Q: How can an antibody cover a surface where charged arginines and lysines sit beside oily, water-avoiding side chains? That is the problem at this site on a methyltransferase from Anaerolineae.

The target sequence is: MADSTLKNGTSEHRRTFDARVYDLCRLIPVGRVTTYGWIAAAIDPPVGMEPFAFERIKPRWVGYALARCPGDVPWQRVINRQGGLSLKPGHEHQRALLEDEGVVFETSGRVNLERFGWKPNDA

The starting antibody Fv is: VH: QVQLQQPGAELVKPGASVKMSCKASGYTFTSYDITWVKQRPGQGLEWIGDIIPVAGYTNYNEKFKSKATLTVDTSSSTAYMQLRSLTSEDSAVYYCARVRYDSDNFSFAMDYWGQGTSVTVSS VL: DIVLTQSPVSLAVSLGQRATISCRASESGGRPFFGQIYWYQQKPGQAPKLLIYRVTDLQSGIPARFSGSGSRTDFTLTIHPVEADDVATYYCQQTWDPPWTFGGGTKLEIK

Folding the sequences together gives this model.
Amino acid sequence: MADSTLKNGTSEHRRTFDARVYDLCRLIPVGRVTTYGWIAAAIDPPVGMEPFAFERIKPRWVGYALARCPGDVPWQRVINRQGGLSLKPGHEHQRALLEDEGVVFETSGRVNLERFGWKPNDA
Amino acid sequence: QVQLQQPGAELVKPGASVKMSCKASGYTFTSYDITWVKQRPGQGLEWIGDIIPVAGYTNYNEKFKSKATLTVDTSSSTAYMQLRSLTSEDSAVYYCARVRYDSDNFSFAMDYWGQGTSVTVSS
Amino acid sequence: DIVLTQSPVSLAVSLGQRATISCRASESGGRPFFGQIYWYQQKPGQAPKLLIYRVTDLQSGIPARFSGSGSRTDFTLTIHPVEADDVATYYCQQTWDPPWTFGGGTKLEIK
């Protein structure tokens, strides 16, 4: 028999997670960027979700949330932990949006996270 | 090596339910997601949903949310799909597939597939 | 839902020549498509087999005569040179915006 304690009702956990992703993204200043990992690290497990399972799930859920984000969410400000644009296709559009905000791309195509990075404040 | 074993055929009556298995071998079951795909003759491929075995979390195509239930039994490395309230529209081949997730690149490749279960709904 | 439109529906290519299969993604609710495209091969009576992931990346064990390219909403699977073993139906797929969707398929035949 199936041994899962998390059933068809897990869509509530997803909606809660998505809302937190969007709230954090709205805090990213114009001209700054954050990473998928920094966003994920700032989100606590939903009530009732086992923490170990959440650590396995949350990286894939951040990308998923941003794909369907509301129009006011500055999704372009989220990049990978190497400072690169990992999305294919669409990285040209994302780059253009970031350059309009004053973000500078190095010749490697990466953003210097020391200069432009922003971590969600959890202190 | 990596194998997903599915029963070859199921003959069922309208209005009944069917539960089909997908037995995984040759890899660590809890390290990969399992997805399910429907294929009717001449209608191509439809994604039903996926399940994350480590937590039992499911993501459903809304079209199938009232039709299908995905579960896992990690002790036997087996994923299950139950289809309910069967009609002739449910006659199809149903595949399970392993999903290779790469969080740095947002890749959800269906890298190994079962051979499919042919479901025939007839009175 | 993101609709993936494949063209042509079928094509016939001589052995040793180039086959080109197109996959075009609709916008997600009017937004630009930012997802990734995968390509699968399916021979009659068999399960689909992964060829290409992340638009361009070749799955392990797949011959280099298969290649993928594309950007934004327009994607291409290229087979060069075409061999007899390539007779199959080819599907593109996206996982960017749920539900995950497939193209309608392109049947390749040898001319």

A: It has to accommodate the charges while fitting the nonpolar patches. All structures and binding effects here are computed, not observed. Binder residues are marked VH or VL and numbered sequentially along each chain, without an antibody numbering scheme; unmarked residues are the target's. Each variant is compared with the reference, the best design so far.

Q: Take VH Ile52 to Arg with VH Thr58 to Ser, in CDR-H2. The isoleucine rests on Ile57, and the threonine grazes Lys7 and Thr10. Should this variant bind worse than the starting design?

A: Yes, far worse by prediction, so both edits are dropped. No reliable binding arrangement emerges. An arginine near Arg56 and Arg60 could be repelled, but the two edits are not separated.

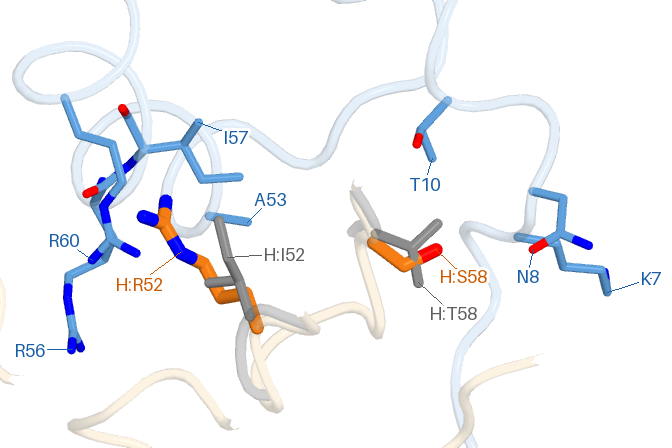
VH Ile52 to Arg and VH Thr58 to Ser are overlaid on the earlier pose near Thr10, Arg56, Ile57 and Arg60, with old side chains gray, new ones orange and target residues blue. These views use one predicted model apiece and draw its polar contacts as dashes; the text counts only contacts that most of the models share.

Q: What is the expected outcome of VH Phe106 to Trp with VL Arg54 to His? The phenylalanine lies against Tyr36 and Gly63, and the arginine sits near the similarly charged Lys88.

A: Probably diminished binding, and the reference stands. The pose is too uncertain to read contacts from. Tryptophan may be too bulky, though either edit could be responsible.

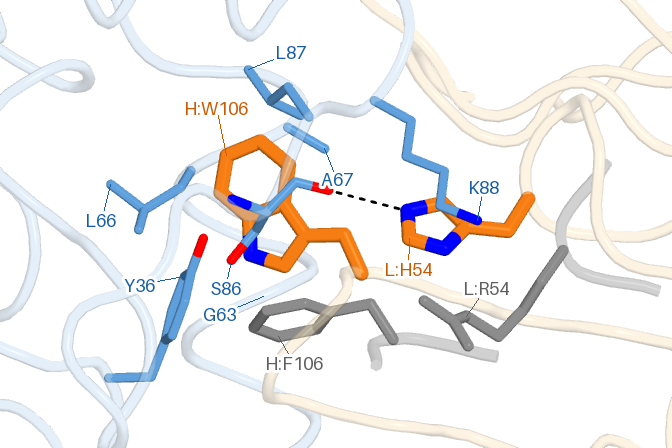
VH Phe106 to Trp and VL Arg54 to His are shown with Tyr36, Gly63 and Lys88.

Q: In CDR-L2, VL Thr56 hydrogen-bonds to Lys88. Does VL Thr56 to Asp make a stronger or weaker binder?

A: Stronger, as modelled, and it becomes the reference. The aspartate forms a salt bridge with Lys88, probably helping by adding charge attraction. The pose also shifts: VL Pro32 meets Leu66 and Trp75, and VL Asp97 pairs with Arg68.

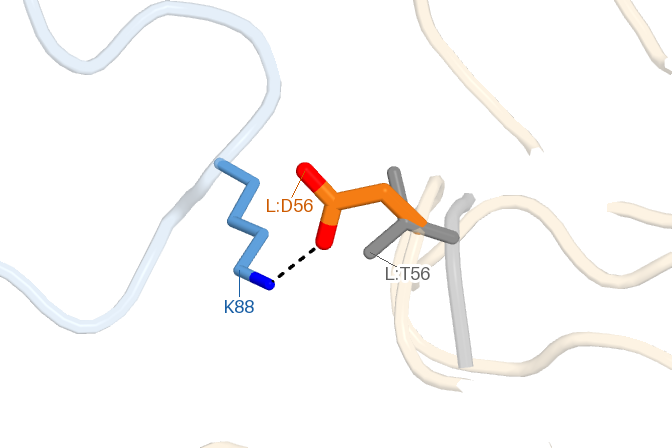
VL Thr56 to Asp is shown with Lys88.

Q: VH Tyr101, in CDR-H3, leans on Pro59 and Arg60 and hydrogen-bonds to the Arg60 backbone. VL Pro32, in CDR-L1, touches Leu66, Trp75 and Leu87. Does VH Tyr101 to Glu with VL Pro32 to Ile improve or worsen binding?

A: It is predicted to improve it, and both edits carry forward. The glutamate only brushes Pro59, while the isoleucine keeps proline's partners and adds Ala67. Better filling of this nonpolar patch could explain the gain, as could extra negative charge near the arginines.

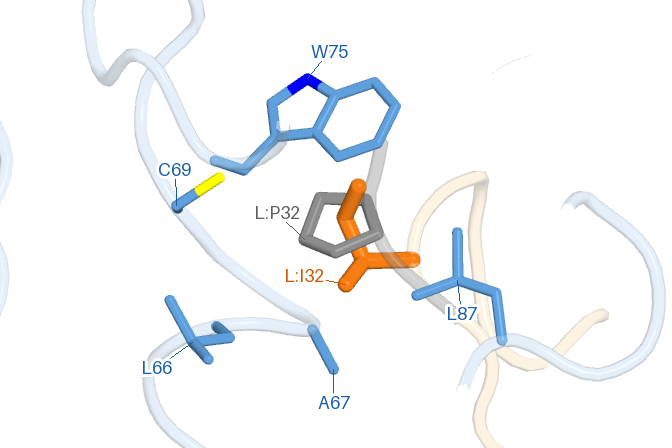
VL Pro32 to Ile is shown among Leu66, Ala67, Trp75 and Leu87.

Q: Would VL Asp56 to Val, replacing the residue that pairs with Lys88, outcompete the reference?

A: No, it is expected to lose. Valine hardly reaches Lys88, and the backbone hydrogen bond from VL Arg54 to that lysine goes too. A nonpolar side chain presumably offers the charge little, so aspartate stays.

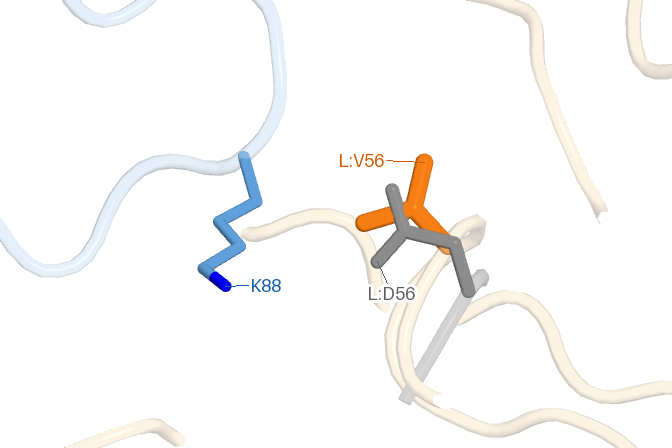
VL Asp56 to Val is shown with Lys88.

Q: VH Glu101 skims Pro59, and VL Ile32 nestles against Leu66, Ala67, Trp75 and Leu87. True or false: VH Glu101 to Tyr with VL Ile32 to Gly changes binding very little.

A: False; computed binding deteriorates sharply, and neither edit is kept. Tyrosine regains its Arg60 contacts, but glycine holds nothing steadily. Nearby, VL Phe33 loses its backbone bond with Lys88, and VL Phe34 leaves Tyr36 and Ser86. Emptying the patch may unsettle the loop, although the glycine is not tested alone.

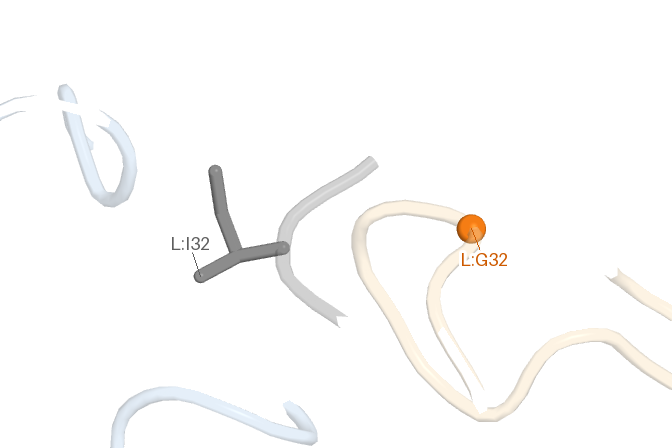
VL Ile32 to Gly is shown with the old binder overlaid on the new pose and no target residue close enough to draw.

Q: Should VL Asp56 to Thr, putting the original residue in place of Lys88's salt-bridge partner, bind worse than the reference?

A: Yes, it is predicted to be worse, so aspartate remains. Threonine touches and hydrogen-bonds to Lys88, and VH Phe106 gains contact with Arg60. With both threonine and valine trailing aspartate, charge is the likely advantage.

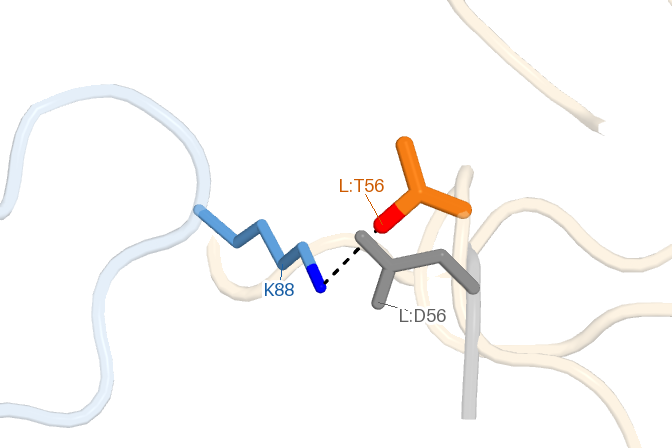
VL Asp56 to Thr is shown beside Lys88.

Q: VL Trp96, in CDR-L3, makes only glancing contact with Tyr64. What is the expected outcome of VL Trp96 to Phe?

A: Probably improved binding, making this the reference. Phenylalanine touches Tyr64 just as lightly, but new backbone hydrogen bonds link VL Ile32 to Ala67 and VL Thr95 to Tyr64. The smaller ring may let its neighbours settle closer.

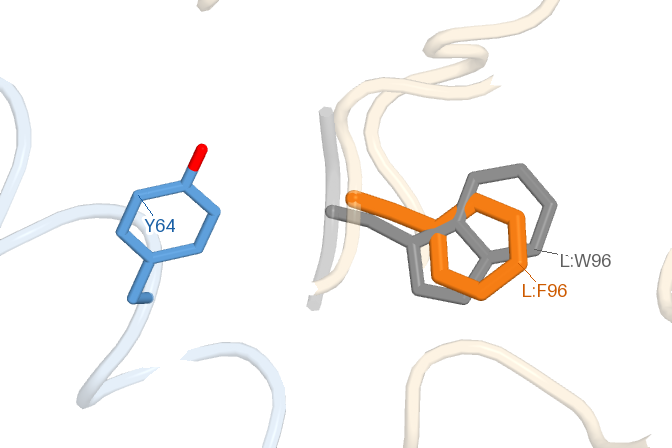
VL Trp96 to Phe is shown with Tyr64.

Q: VL Gly35, in CDR-L1, bonds backbone to backbone with Lys88. Is the VL Gly35 to Ser variant stronger or weaker?

A: Much weaker in the prediction, so glycine stays. Serine touches Lys88 and bonds to its backbone, but VL Phe33 loses its own bond there and VL Phe34 leaves Ser86. A few new VH contacts do not compensate. The loop may need glycine's small size or its freedom to bend.

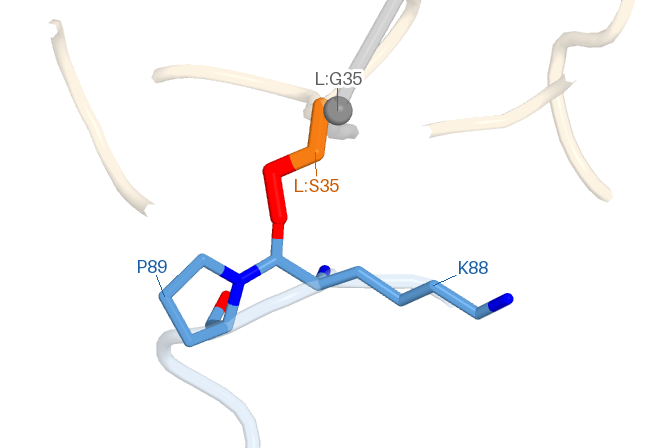
VL Gly35 to Ser is shown with Lys88 and Pro89.

Q: VH Phe108, in CDR-H3, lies against Arg60. Does VH Phe108 to Tyr improve or worsen binding?

A: It improves the modelled binding and joins the reference. The ring stays on Arg60, which VL Trp100 now also touches, while VH Glu101 loses a salt bridge to it. VH Tyr57 gains a bond to the Gly9 backbone, and VL Asp97 pairs with Arg68. The added hydroxyl has no evident target partner, so the benefit may be indirect.

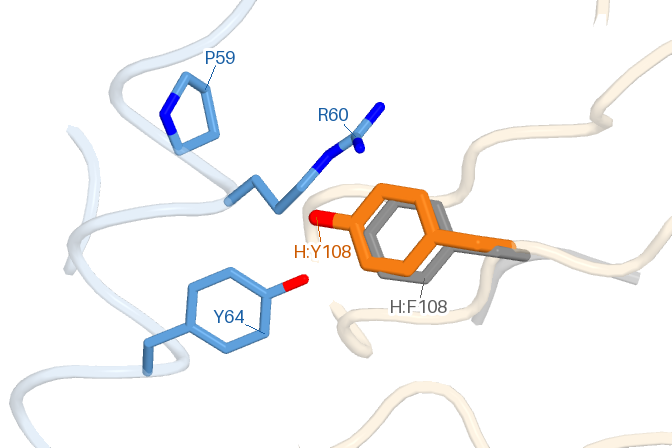
VH Phe108 to Tyr is shown with Pro59, Arg60 and Tyr64.

Q: VH Tyr32, in CDR-H1, has no lasting target contact. Would VH Tyr32 to Glu outcompete the reference?

A: Plausibly not; they are computed to be evenly matched, and the reference is retained. Glutamate finds no steady partner either, suggesting that negative charge needs the right placement to help.

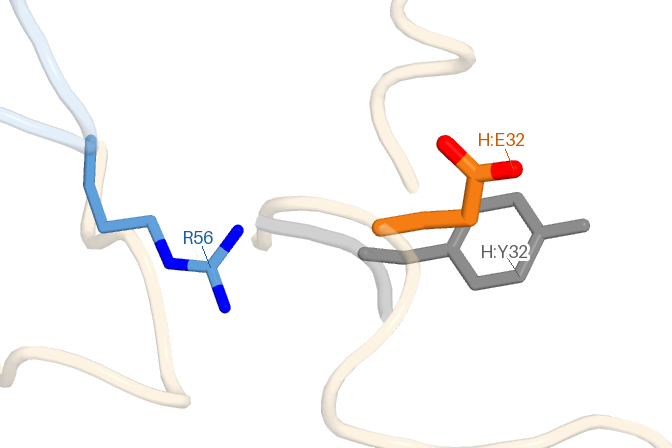
VH Tyr32 to Glu is shown with Arg56.

Q: VL Phe34 spans Tyr36, Gly63, Ser86 and Leu87. True or false: VL Phe34 to Met changes binding very little.

A: False; predicted binding deteriorates, so phenylalanine stays. Methionine keeps Tyr36 and Ser86 but misses Gly63 and Leu87. A broad ring seems to cover this surface better than a slim, flexible chain.

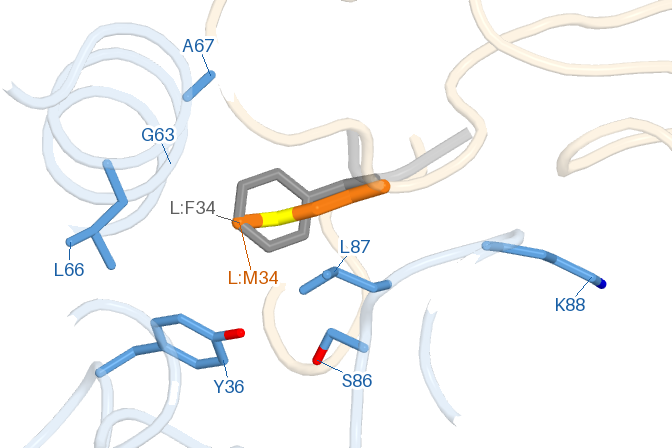
VL Phe34 to Met is shown with Tyr36, Gly63, Ser86 and Leu87.

Q: VL Ile32 sits on Leu66, Ala67, Trp75 and Leu87 and bonds to the Ala67 backbone; VL Ile37 has no stable target contact. Should VL Ile32 to Pro with VL Ile37 to Leu bind worse?

A: Yes, the prediction is worse, and both are set aside. Leucine stays off the target, while proline loses Ala67 and neighbouring contacts rearrange. Proline has no backbone NH to donate a hydrogen bond, which may matter, but the leucine could also affect the loop from within.

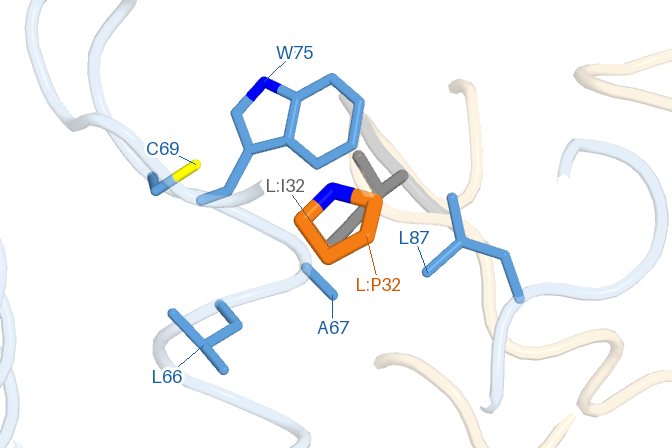
VL Ile32 to Pro is shown with Leu66, Ala67, Trp75 and Leu87.

Q: What is the expected outcome of VL Gly35 to Ser now that the reference carries VH Tyr108? The glycine still bonds to the Lys88 backbone.

A: Probably greatly diminished binding again, so glycine remains. Serine merely rests on Lys88, VL Phe33 and VL Arg54 lose their backbone bonds to it, and VL Phe34 loses Ser86. Even a small side chain appears to disrupt this close approach.

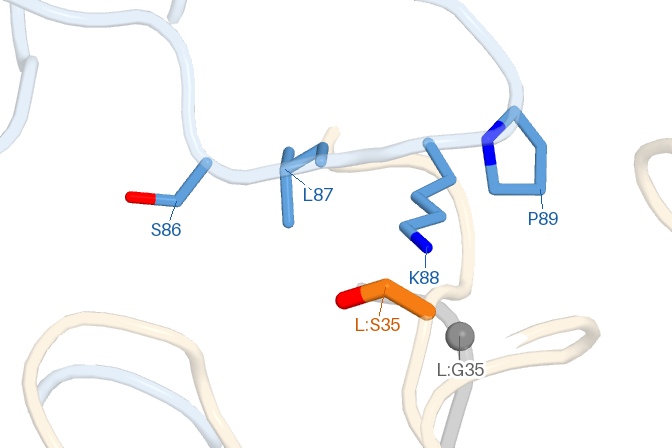
VL Gly35 to Ser is shown with Ser86, Leu87, Lys88 and Pro89.

Q: VH Tyr57, in CDR-H2, contacts Lys7, Asn8, Met49, Ala53 and Ile57 and bonds to the Gly9 backbone. Is VH Tyr57 to Ser stronger or weaker?

A: Weaker, by prediction, and it is not adopted. Serine only grazes Ala2, and VH Thr58 loses its backbone bond to Asn8, though CDR-H3 picks up contacts. Serine keeps a hydroxyl but probably lacks the reach and surface of the ring.

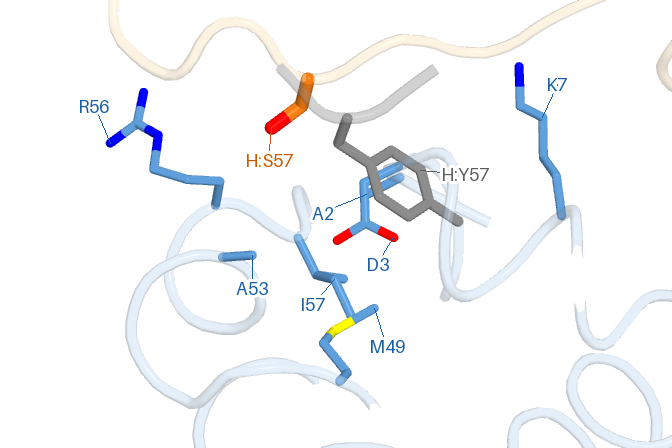
VH Tyr57 to Ser is shown with Ala2, Lys7, Met49, Ala53 and Ile57.

Q: Does VH Phe106 to Leu, replacing the ring on Tyr36 and Gly63, improve or worsen binding?

A: It worsens predicted binding greatly, so phenylalanine stays. Leucine touches the same residues, but VH Asp104 loses Asn80 and Gln82, and VL Arg31 its backbone bond with Ala67, while other contacts form. The flat ring may help position these loops, though the contacts do not fully explain so large a drop.

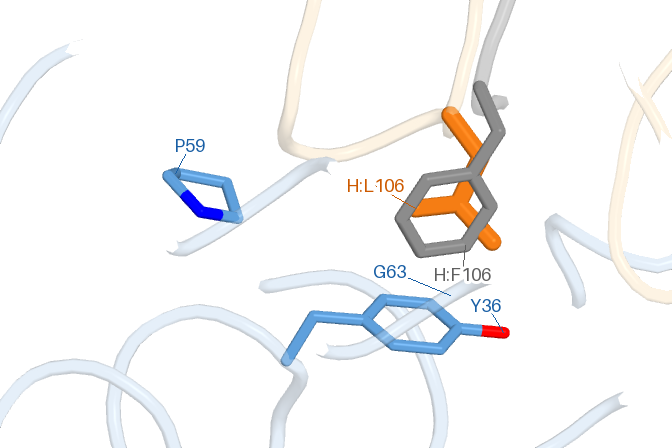
VH Phe106 to Leu is shown with Tyr36, Pro59 and Gly63.

Q: Which design comes out best overall?

A: The one combining VH Tyr101 to Glu, VH Phe108 to Tyr, VL Pro32 to Ile, VL Thr56 to Asp and VL Trp96 to Phe. It is predicted to bind far better than the start, with a confidently modelled interface.

Its sequence is: VH: QVQLQQPGAELVKPGASVKMSCKASGYTFTSYDITWVKQRPGQGLEWIGDIIPVAGYTNYNEKFKSKATLTVDTSSSTAYMQLRSLTSEDSAVYYCARVREDSDNFSYAMDYWGQGTSVTVSS VL: DIVLTQSPVSLAVSLGQRATISCRASESGGRIFFGQIYWYQQKPGQAPKLLIYRVDDLQSGIPARFSGSGSRTDFTLTIHPVEADDVATYYCQQTFDPPWTFGGGTKLEIK

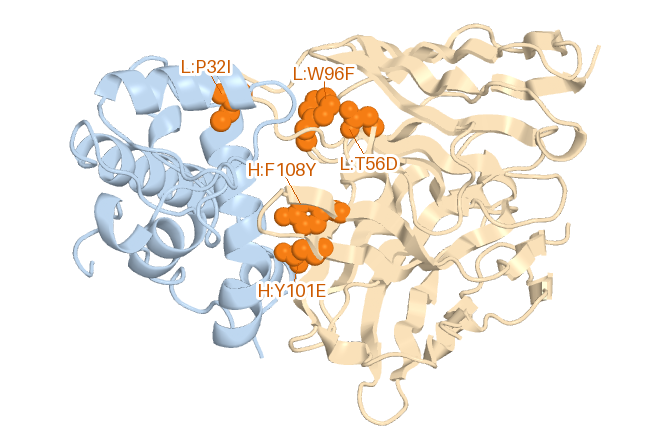
The final complex is shown with the target pale blue, the binder pale orange and side chains that differ from the start as orange spheres.

Q: What does this target want from a binder?

A: The predictions favor acids placed directly against its positive charges, most clearly VL Asp56 at Lys88. The final model also pairs VH Asp33 with Arg56 and Arg60, VH Asp104 with Arg81, and VL Asp97 with Arg68, though these go untested.

They favor aromatic rings at VH Tyr57 near Met49 and Ile57, VH Tyr108 on Arg60, and VH Phe106 and VL Phe34 on Tyr36 and Gly63. At VL position 96, phenylalanine is preferred to tryptophan. VL Gly35 appears to allow backbone pairing with Lys88, and branched, nonpolar VL Ile32 seems to suit the patch around Leu66 and Trp75, although it is only tested alongside other edits.

They argue against serine at VL position 35, neutral replacements for VL Asp56, and nonaromatic replacements for VH Tyr57, VH Phe106 or VL Phe34. More tentatively, they discourage arginine at VH position 52 and tryptophan at VH position 106.